# Mutating a nanobody against a DUF2203 family protein

The target was a DUF2203 family protein from a Planctomycetota bacterium: METRYNLAEATRLLPLLRAISAEIEDRRRERRELTKTLDELNSSNTPEGLGDCIADAEAELFRNREATNQALAEFEHLGLSVLRSSPLTIHIPGRTQRGPLVFCWQAGEDGISHGHMLGEEDDPRRPLRVVPAADKDAAA

The binder began as this nanobody (VHH): DVQLQESGGGLVQAGGSLRLSCAASGSISSFSLMGWWRQAPGKEREFVARIMSTGSTKLADSVKGRFTISIDSAENTLALQMNRLKPEDTAVYYCFALRGDEYWGQGTQVTVSS

This is the structural model for those sequences.
Amino acid sequence: METRYNLAEATRLLPLLRAISAEIEDRRRERRELTKTLDELNSSNTPEGLGDCIADAEAELFRNREATNQALAEFEHLGLSVLRSSPLTIHIPGRTQRGPLVFCWQAGEDGISHGHMLGEEDDPRRPLRVVPAADKDAAA
Amino acid sequence: DVQLQESGGGLVQAGGSLRLSCAASGSISSFSLMGWWRQAPGKEREFVARIMSTGSTKLADSVKGRFTISIDSAENTLALQMNRLKPEDTAVYYCFALRGDEYWGQGTQVTVSS
């Protein structure tokens, strides 16, 4: 199935996952800075020439939201899903010779080393060596 | 308690260049916005340029293409590079910073002779 990755395929995604994750983290920092600037401008007696800064910051926040959504959509186009945004945690639909599973990658990790069984409650991050196969009929 | 100190002003002939600097107490990255305003004799203080902590810049229409605003993180200063100066650029130039409150420097004189 094109929507399921073996470990080697998932590992080959890592450079792209890191790039998308870095973009999202940059956009979060930018959003925090813009929000702080807006709060300060809205609570101060703005000198002449700063009236446009509120509109500029709002426009930058809008572009920030669009860029963040585009970055998140890249995961979706790869068939991946975002489990958590902080820390950024990505589910990769996976397969092994023992059956299908979910690989779980968290931003900053050097490799694909965690996952869990299909349908497992609370989406635990188990070391892959201890993840049971969910179904014996996967591509063995 | 923010202190801003401008430097780099002076006398220059029309067509010349000057670089203004503003040193800030504490880390310059802590300000949400910094900028430059100027006041010519007999006129109200007017906007020249500003830079936001995101790196976003804006310049007044009268100085676009001639002035550049930047932050030098290594020197912990705000800079205004002024090129192709005109007599109408003659003014006292004030550094401005926003961090909760508004802070102004003492100003530096720029005089452009014809």
């Amino acid at each position: 199935m094109e929507t399921r990755y073996n470990l080697a395929e998932a590992t080959r995604l890592l450079p792209l996952l890191r790039a998308i994750s870095a973009e999202i983290e940059d956009r979060r920092r930018e959003r925090r800075e813009l929000t702080k600037t807006l709060d300060e401008l809205n609570s101060s007696n703005t000198p002449e020439g700063l009236g446009d800064c509120i509109a500029d910051a709002e426009a930058e926040l809008f572009r920030n939201r669009e860029a963040t959504n585009q970055a998140l959509a890249e995961f979706e186009h790869l068939g991946l899903s975002v489990l958590r945004s902080s820390p950024l945690t990505i589910h990769i639909p996976g397969r092994t010779q023992r059956g299908p599973l979910v690989f779980c990658w968290q931003a900053g990790e050097d490799g694909i080393s965690h996952g869990h069984m299909l349908g497992e409650e609370d989406d635990p991050r188990r070391p892959l060596r201890v993840v049971p196969a969910a179904d014996k009929d996967a591509a063995a | 308690d923010v202190q801003l100190q401008e430097s780099g002003g002076g006398l220059v002939q029309a067509g010349g260049s000057l670089r203004l600097s503003c040193a800030a107490s504490g880390s310059i990255s802590s300000f949400s916005l910094m900028g430059w305003w100027r006041q010519a004799p007999g006129k109200e203080r007017e906007f020249v340029a500003r830079i936001m902590s995101t790196g976003s810049t804006k310049l007044a229409d009268s100085v676009k293409g001639r002035f550049t605003i930047s932050i030098d993180s290594a020197e912990n200063t705000l800079a205004l590079q002024m090129n192709r100066l005109k007599p109408e650029d003659t003014a006292v130039y004030y550094c401005f910073a926003l961090r909760g409150d508004e802070y102004w420097g003492q100003g530096t004189q720029v005089t452009v002779s014809s």

The site spanned two helical stretches of the target, E30 to S43 and L50 to E60, and the loop between them. It mixed acidic side chains (E30, E33, E40, D56, E60) with nonpolar ones (L34, L41, L50, C53, A57).

All structures and binding effects described here were computed, and none was measured. Residues are numbered sequentially along each chain, without an antibody numbering scheme. Mutations always refer to the binder, and each round was compared with the working design, the best one up to that point.

## Round 1: T54S

T54S was predicted to be neutral. In CDR2, threonine had rested against target L34 and hydrogen-bonded to target E60. Serine, a methyl group smaller, kept only the hydrogen bond. Bonds from binder S56 to target E60 and from binder E102 to target S44 also disappeared, apparently at little cost. The working design stayed as it was.

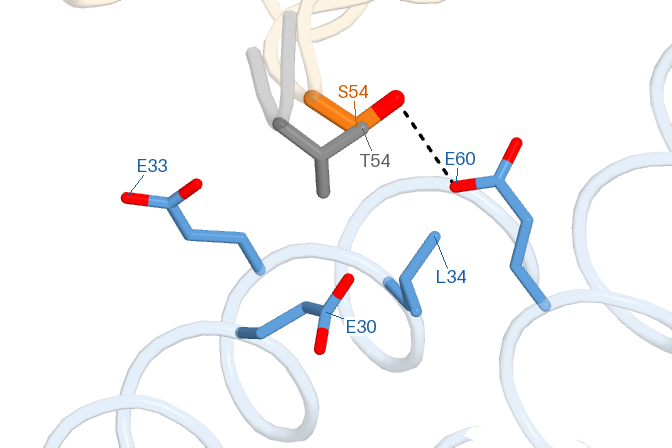
T54S near target E30, E33, L34 and E60, with the old side chain gray, the new one orange and target residues blue. Only one of the repeated predictions is pictured each time, with dashes for its possible hydrogen bonds; the text goes by what most predictions agree on, which may be fewer bonds.

## Round 2: S32D

S32D brought a predicted loss and was dropped. The CDR1 serine had contacted target T37 and hydrogen-bonded to target E40. The mutant could not be placed reliably, but putting a carboxylate beside a glutamate plausibly replaced a hydrogen bond with repulsion.

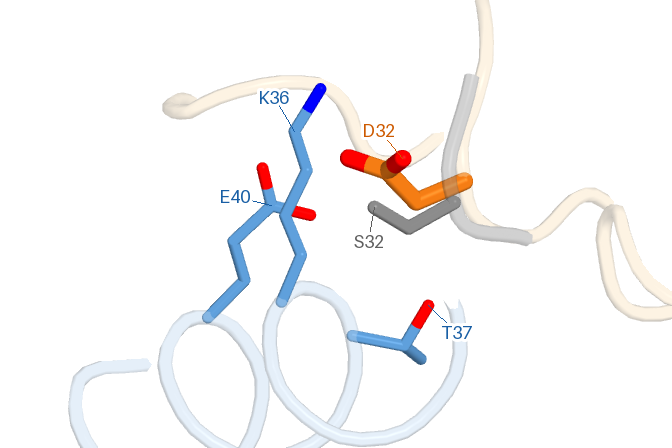
S32D beside target K36, T37 and E40.

## Round 3: M52Y, K58L and E102L

With M52Y, K58L and E102L together, predicted binding was reduced. In CDR2, M52 had touched target A57, and K58 had formed salt bridges with target D52 and D56. In CDR3, E102 had met target S44 and N45. Leucine can make neither salt bridges nor side-chain hydrogen bonds, which may have mattered, but no dependable pose emerged and no single mutation could be blamed. None was kept.

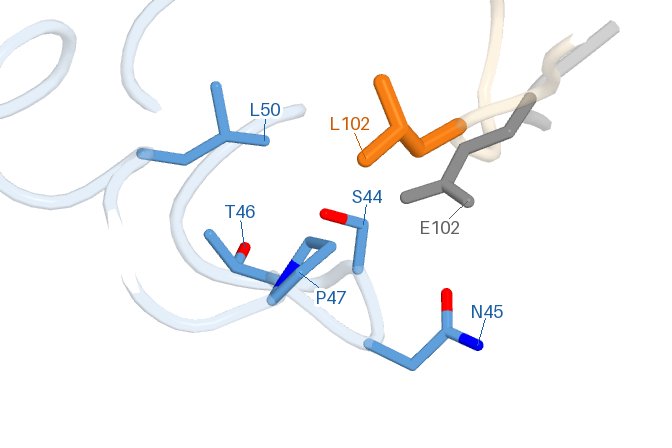
E102L with target S44, N45, T46, P47 and L50.

## Round 4: S53D and G100K

The pair S53D and G100K was predicted to be deleterious and was discarded. Binder S53, in CDR2, had grazed target E33 and T37, while the backbone of G100, in CDR3, had hydrogen-bonded to target E40. The new arrangement was uncertain. Aspartate may have been repelled by target E33, or lysine may have disfavored a backbone shape open to glycine.

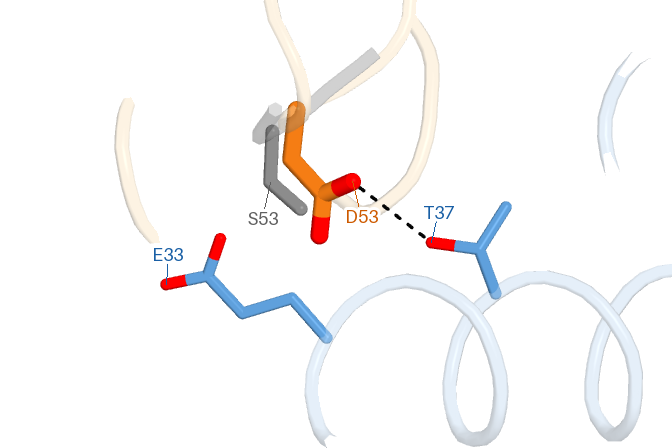
S53D next to target E33 and T37.

## Round 5: M34V and E102G

M34V with E102G gave a predicted gain, and both entered the working design. Binder position 34, in CDR1, had no persistent target contact as either methionine or valine. Glycine at 102 gave up the glutamate's hydrogen bond to target S44 and its contact with N45. The contacts therefore did not explain the gain. Less negative charge near an acidic target, or altered packing within the nanobody, might have contributed.

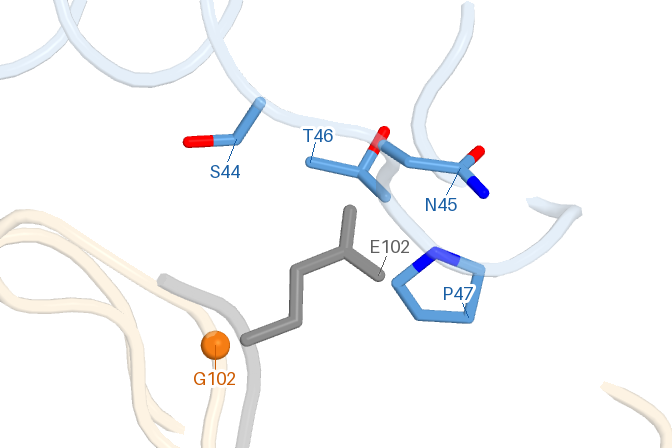
E102G by target loop residues S44, N45, T46 and P47.

## Round 6: L33F and F96L

After L33F and F96L, the nanobody was less likely to bind, by the model. Binder L33 (CDR1) had lain against target L50 and C53, and F96 (CDR3) against target P47. Both replacements were hydrophobic, yet the complex could not be modelled with confidence, suggesting that shape mattered at one or both positions. The pair was set aside.

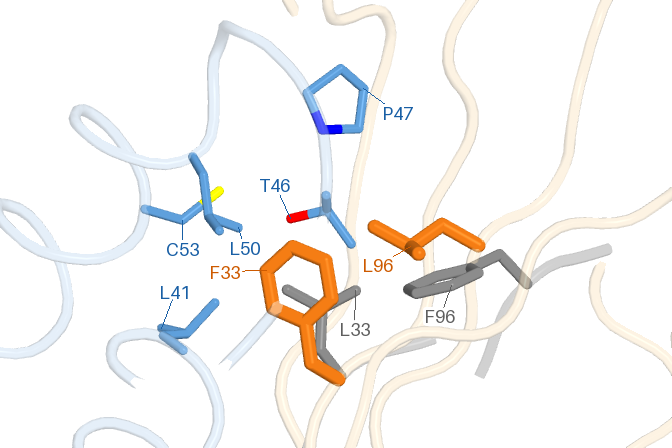
L33F and F96L with target L41, T46, P47, L50 and C53.

## Round 7: M52F

M52F produced a large predicted gain and was carried forward. Methionine had reached only target A57. Phenylalanine contacted L34 and T37 on one target helix and C53, D56, A57 and E60 on the other. Binder S32 also gained a backbone hydrogen bond to target T37, and binder T54 reached target E30.

The broad, rigid ring probably filled the space between the helices better than a flexible methionine. Tyrosine had appeared here in the round 3 loss, but it carried an extra hydroxyl and came with other mutations, so that round was no clean test of a ring.

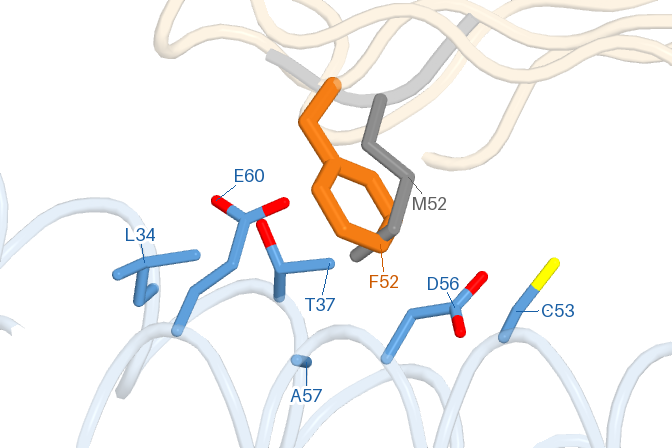
M52F among target L34, T37, C53, D56, A57 and E60.

## Round 8: T54I

T54I left predicted binding unchanged and was not adopted in this round. Isoleucine kept threonine's contacts with target E30 and L34 and added E33, while binder S32 lost its backbone bond to target T37. With serine also neutral earlier, position 54 seemed to tolerate both polar and nonpolar side chains.

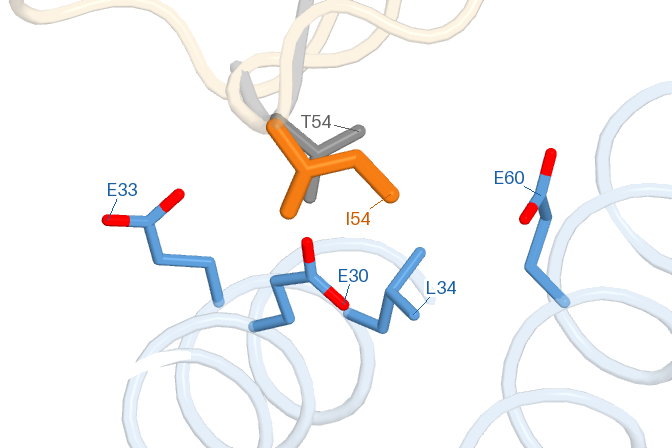
T54I with target E30, E33, L34 and E60.

## Round 9: S56P and G100K

Combining S56P and G100K led to a predicted loss, and neither was retained. Proline at CDR2 position 56 still touched target E60 but lacked serine's hydrogen bond. Lysine at 100 lost glycine's backbone bond to target E40 and only brushed E40 and S43, forming no salt bridge. Binder T54 reached target E33, but binder S32 lost its backbone bond to target T37. The missing hydrogen bonds were a plausible cause, although G100K was never tested alone.

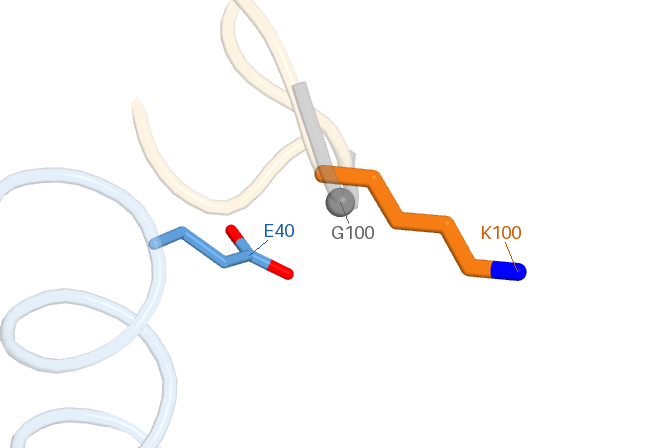
G100K beside target E40.

## Round 10: S32M, F52M and S56L

S32M, F52M and S56L were predicted to be strongly deleterious and were rejected. They removed the serine hydroxyls that bonded to target E40 and E60, along with the ring between the helices. No trustworthy pose resulted. Reversing round 7 probably accounted for part of the loss, and the serines' share remained unknown.

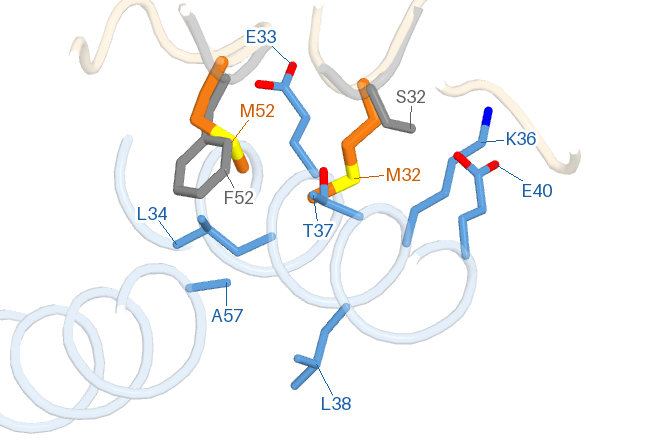
F52M and S32M laid onto the earlier design's pose, near target E33, L34, K36, T37, L38, E40 and A57.

## Round 11: D101T

Predicted binding was essentially the same with D101T. The CDR3 aspartate had hydrogen-bonded to target S44, whereas threonine only skimmed it. That bond to the loop appeared dispensable, and the working design kept D101.

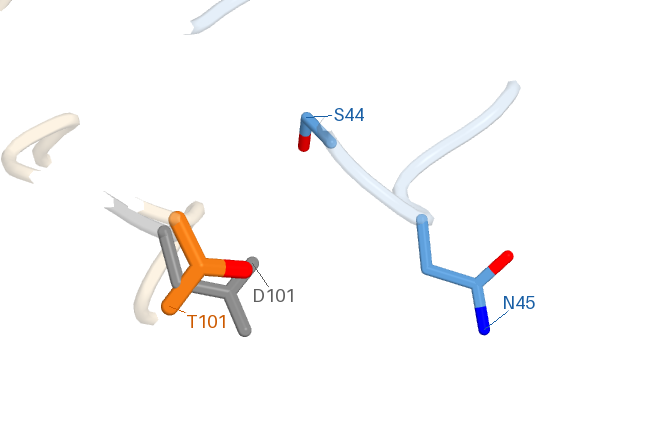
D101T near target S44 and N45.

## Round 12: L33M, T54I and R99S

With L33M, T54I and R99S, predicted binding was improved, and all three joined the working design. Methionine at 33 contacted target C53, as leucine had. Isoleucine at 54 again added target E33 to E30 and L34. At CDR3 position 99, both arginine and serine had only marginal contact with target E40. Since T54I alone had been neutral, the gain presumably needed at least one of the other mutations, but the contacts did not reveal which.

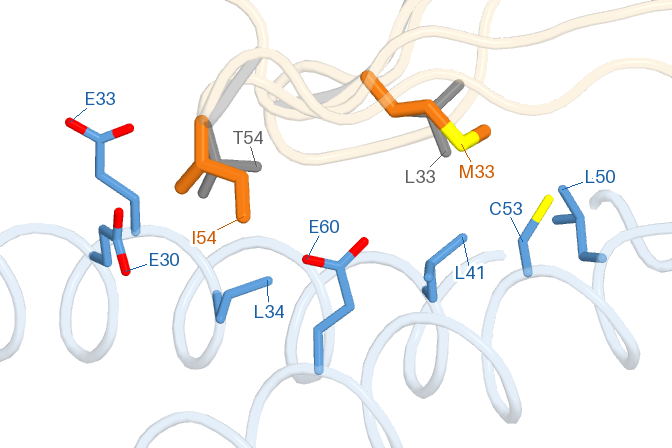
T54I and L33M with target E30, E33, L34, L41, L50, C53 and E60.

## Round 13: V34M and K58L

V34M plus K58L made the design less likely to bind, by the model, and was not kept. Binder position 34 still had no lasting target contact. Leucine at 58 stayed against target D56 but could not preserve lysine's salt bridge, and binder F52 traded contact with target D56 for L34. The lost charge pair was a reasonable explanation, but undoing M34V from round 5 could also have contributed.

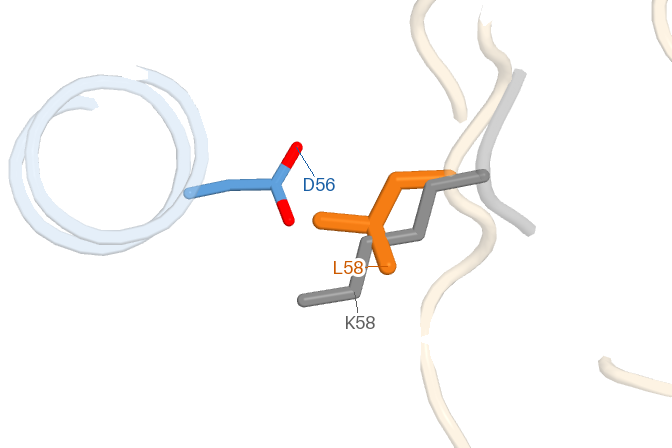
K58L beside target D56.

## Round 14: F52L, S99M and D101N

A large predicted loss followed F52L, S99M and D101N, so all were discarded. Phenylalanine had pressed against target T37, D56, A57 and E60, whereas leucine merely grazed L34, T37 and E60. Binder positions 99 and 101 stayed on the fringe of the interface. Also lost were the backbone bond from binder S32 to target T37, the bond from framework W37 to the backbone of target E48, and the salt bridge from binder R50 to target D56. F52L was not isolated, but the pattern suggested that the ring helped seat the whole nanobody.

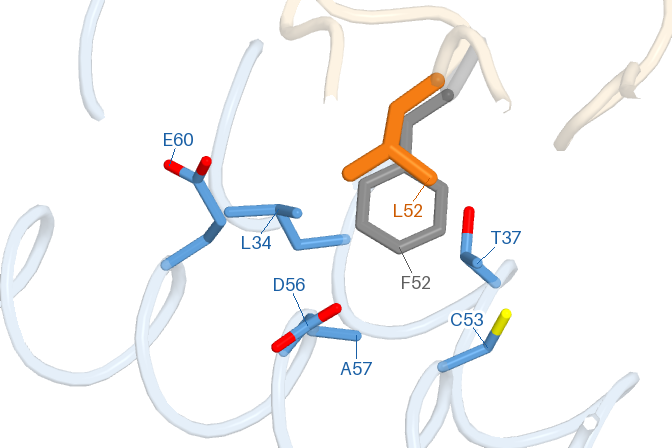
F52L among target L34, T37, C53, D56, A57 and E60.

## Round 15: I54L and L98D

I54L with L98D sharply reduced predicted binding, and the working design stood. Binder I54 had contacted target E30, E33 and L34, and L98, in CDR3, had lain against target E40 and L41. The mutant's position on the target was unresolved. Given the earlier tolerance at 54, L98D was the likelier cause, since it put a negative charge beside a glutamate and a leucine.

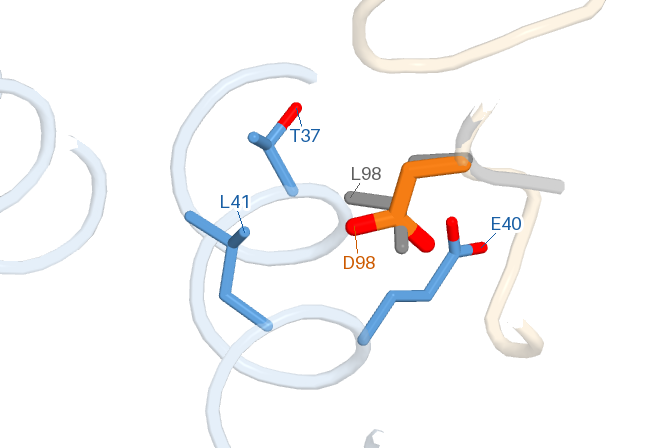
L98D laid onto the earlier design's pose, near target T37, E40 and L41.

## Round 16: S32D

S32D, now on a different background, was again predicted to be deleterious and was not kept. Aspartate preserved the backbone bond to target T37 and formed a salt bridge with target K36. However, it lost serine's hydrogen bond to target E40 and sat close to that like charge. These costs apparently outweighed the new salt bridge, consistent with round 2.

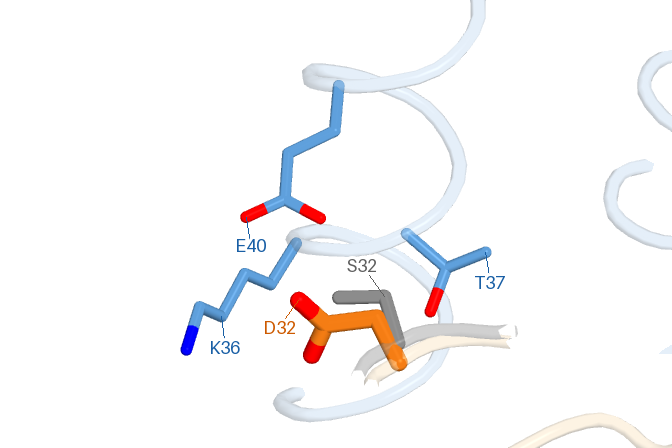
S32D with target K36, T37 and E40.

## The best design

The best design came from round 12: DVQLQESGGGLVQAGGSLRLSCAASGSISSFSMVGWWRQAPGKEREFVARIFSIGSTKLADSVKGRFTISIDSAENTLALQMNRLKPEDTAVYYCFALSGDGYWGQGTQVTVSS

It carried L33M, M34V, M52F, T54I, R99S and E102G. The model rated it far more likely to bind than the starting nanobody, with moderate confidence in the predicted interface.

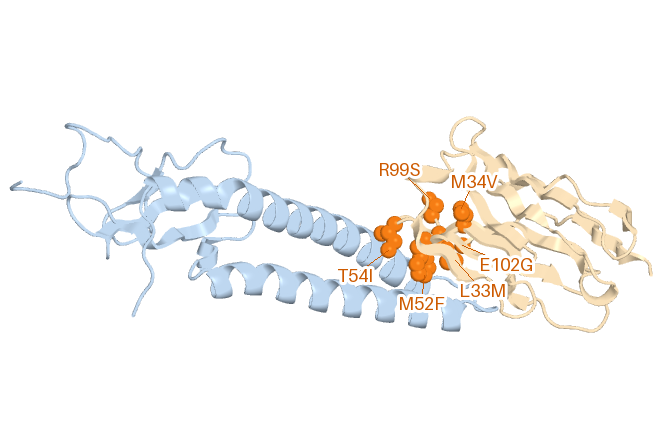
The whole final complex, with the target pale blue, the binder pale orange and side chains that differ from the start as orange spheres.

## What this target wants

Above all, the predictions favored phenylalanine at binder position 52, bridging from target T37 to D56, A57 and E60. Methionine was much poorer there, and leucine and tyrosine appeared only in losing combinations.

Nonpolar contacts came from binder M33 on target C53, W37 on L50 and C53, F96 on L50, and L98 on E40 and L41. The target's acids were met by hydrogen-bond donors and positive charges: binder S53 at E33, S32 and the G100 backbone at E40, S56 at E60, and R50 and K58 at D56. Most of these were never varied alone, so their individual importance remained an inference. Binder positions 54 and 101 tolerated substitution, and side-chain bonds to target S44 seemed optional.

The predictions argued against aspartate near the target's glutamates, clearly at binder position 32 and more tentatively at 53 and 98. Combinations that replaced S56, K58 or G100 were also disfavored.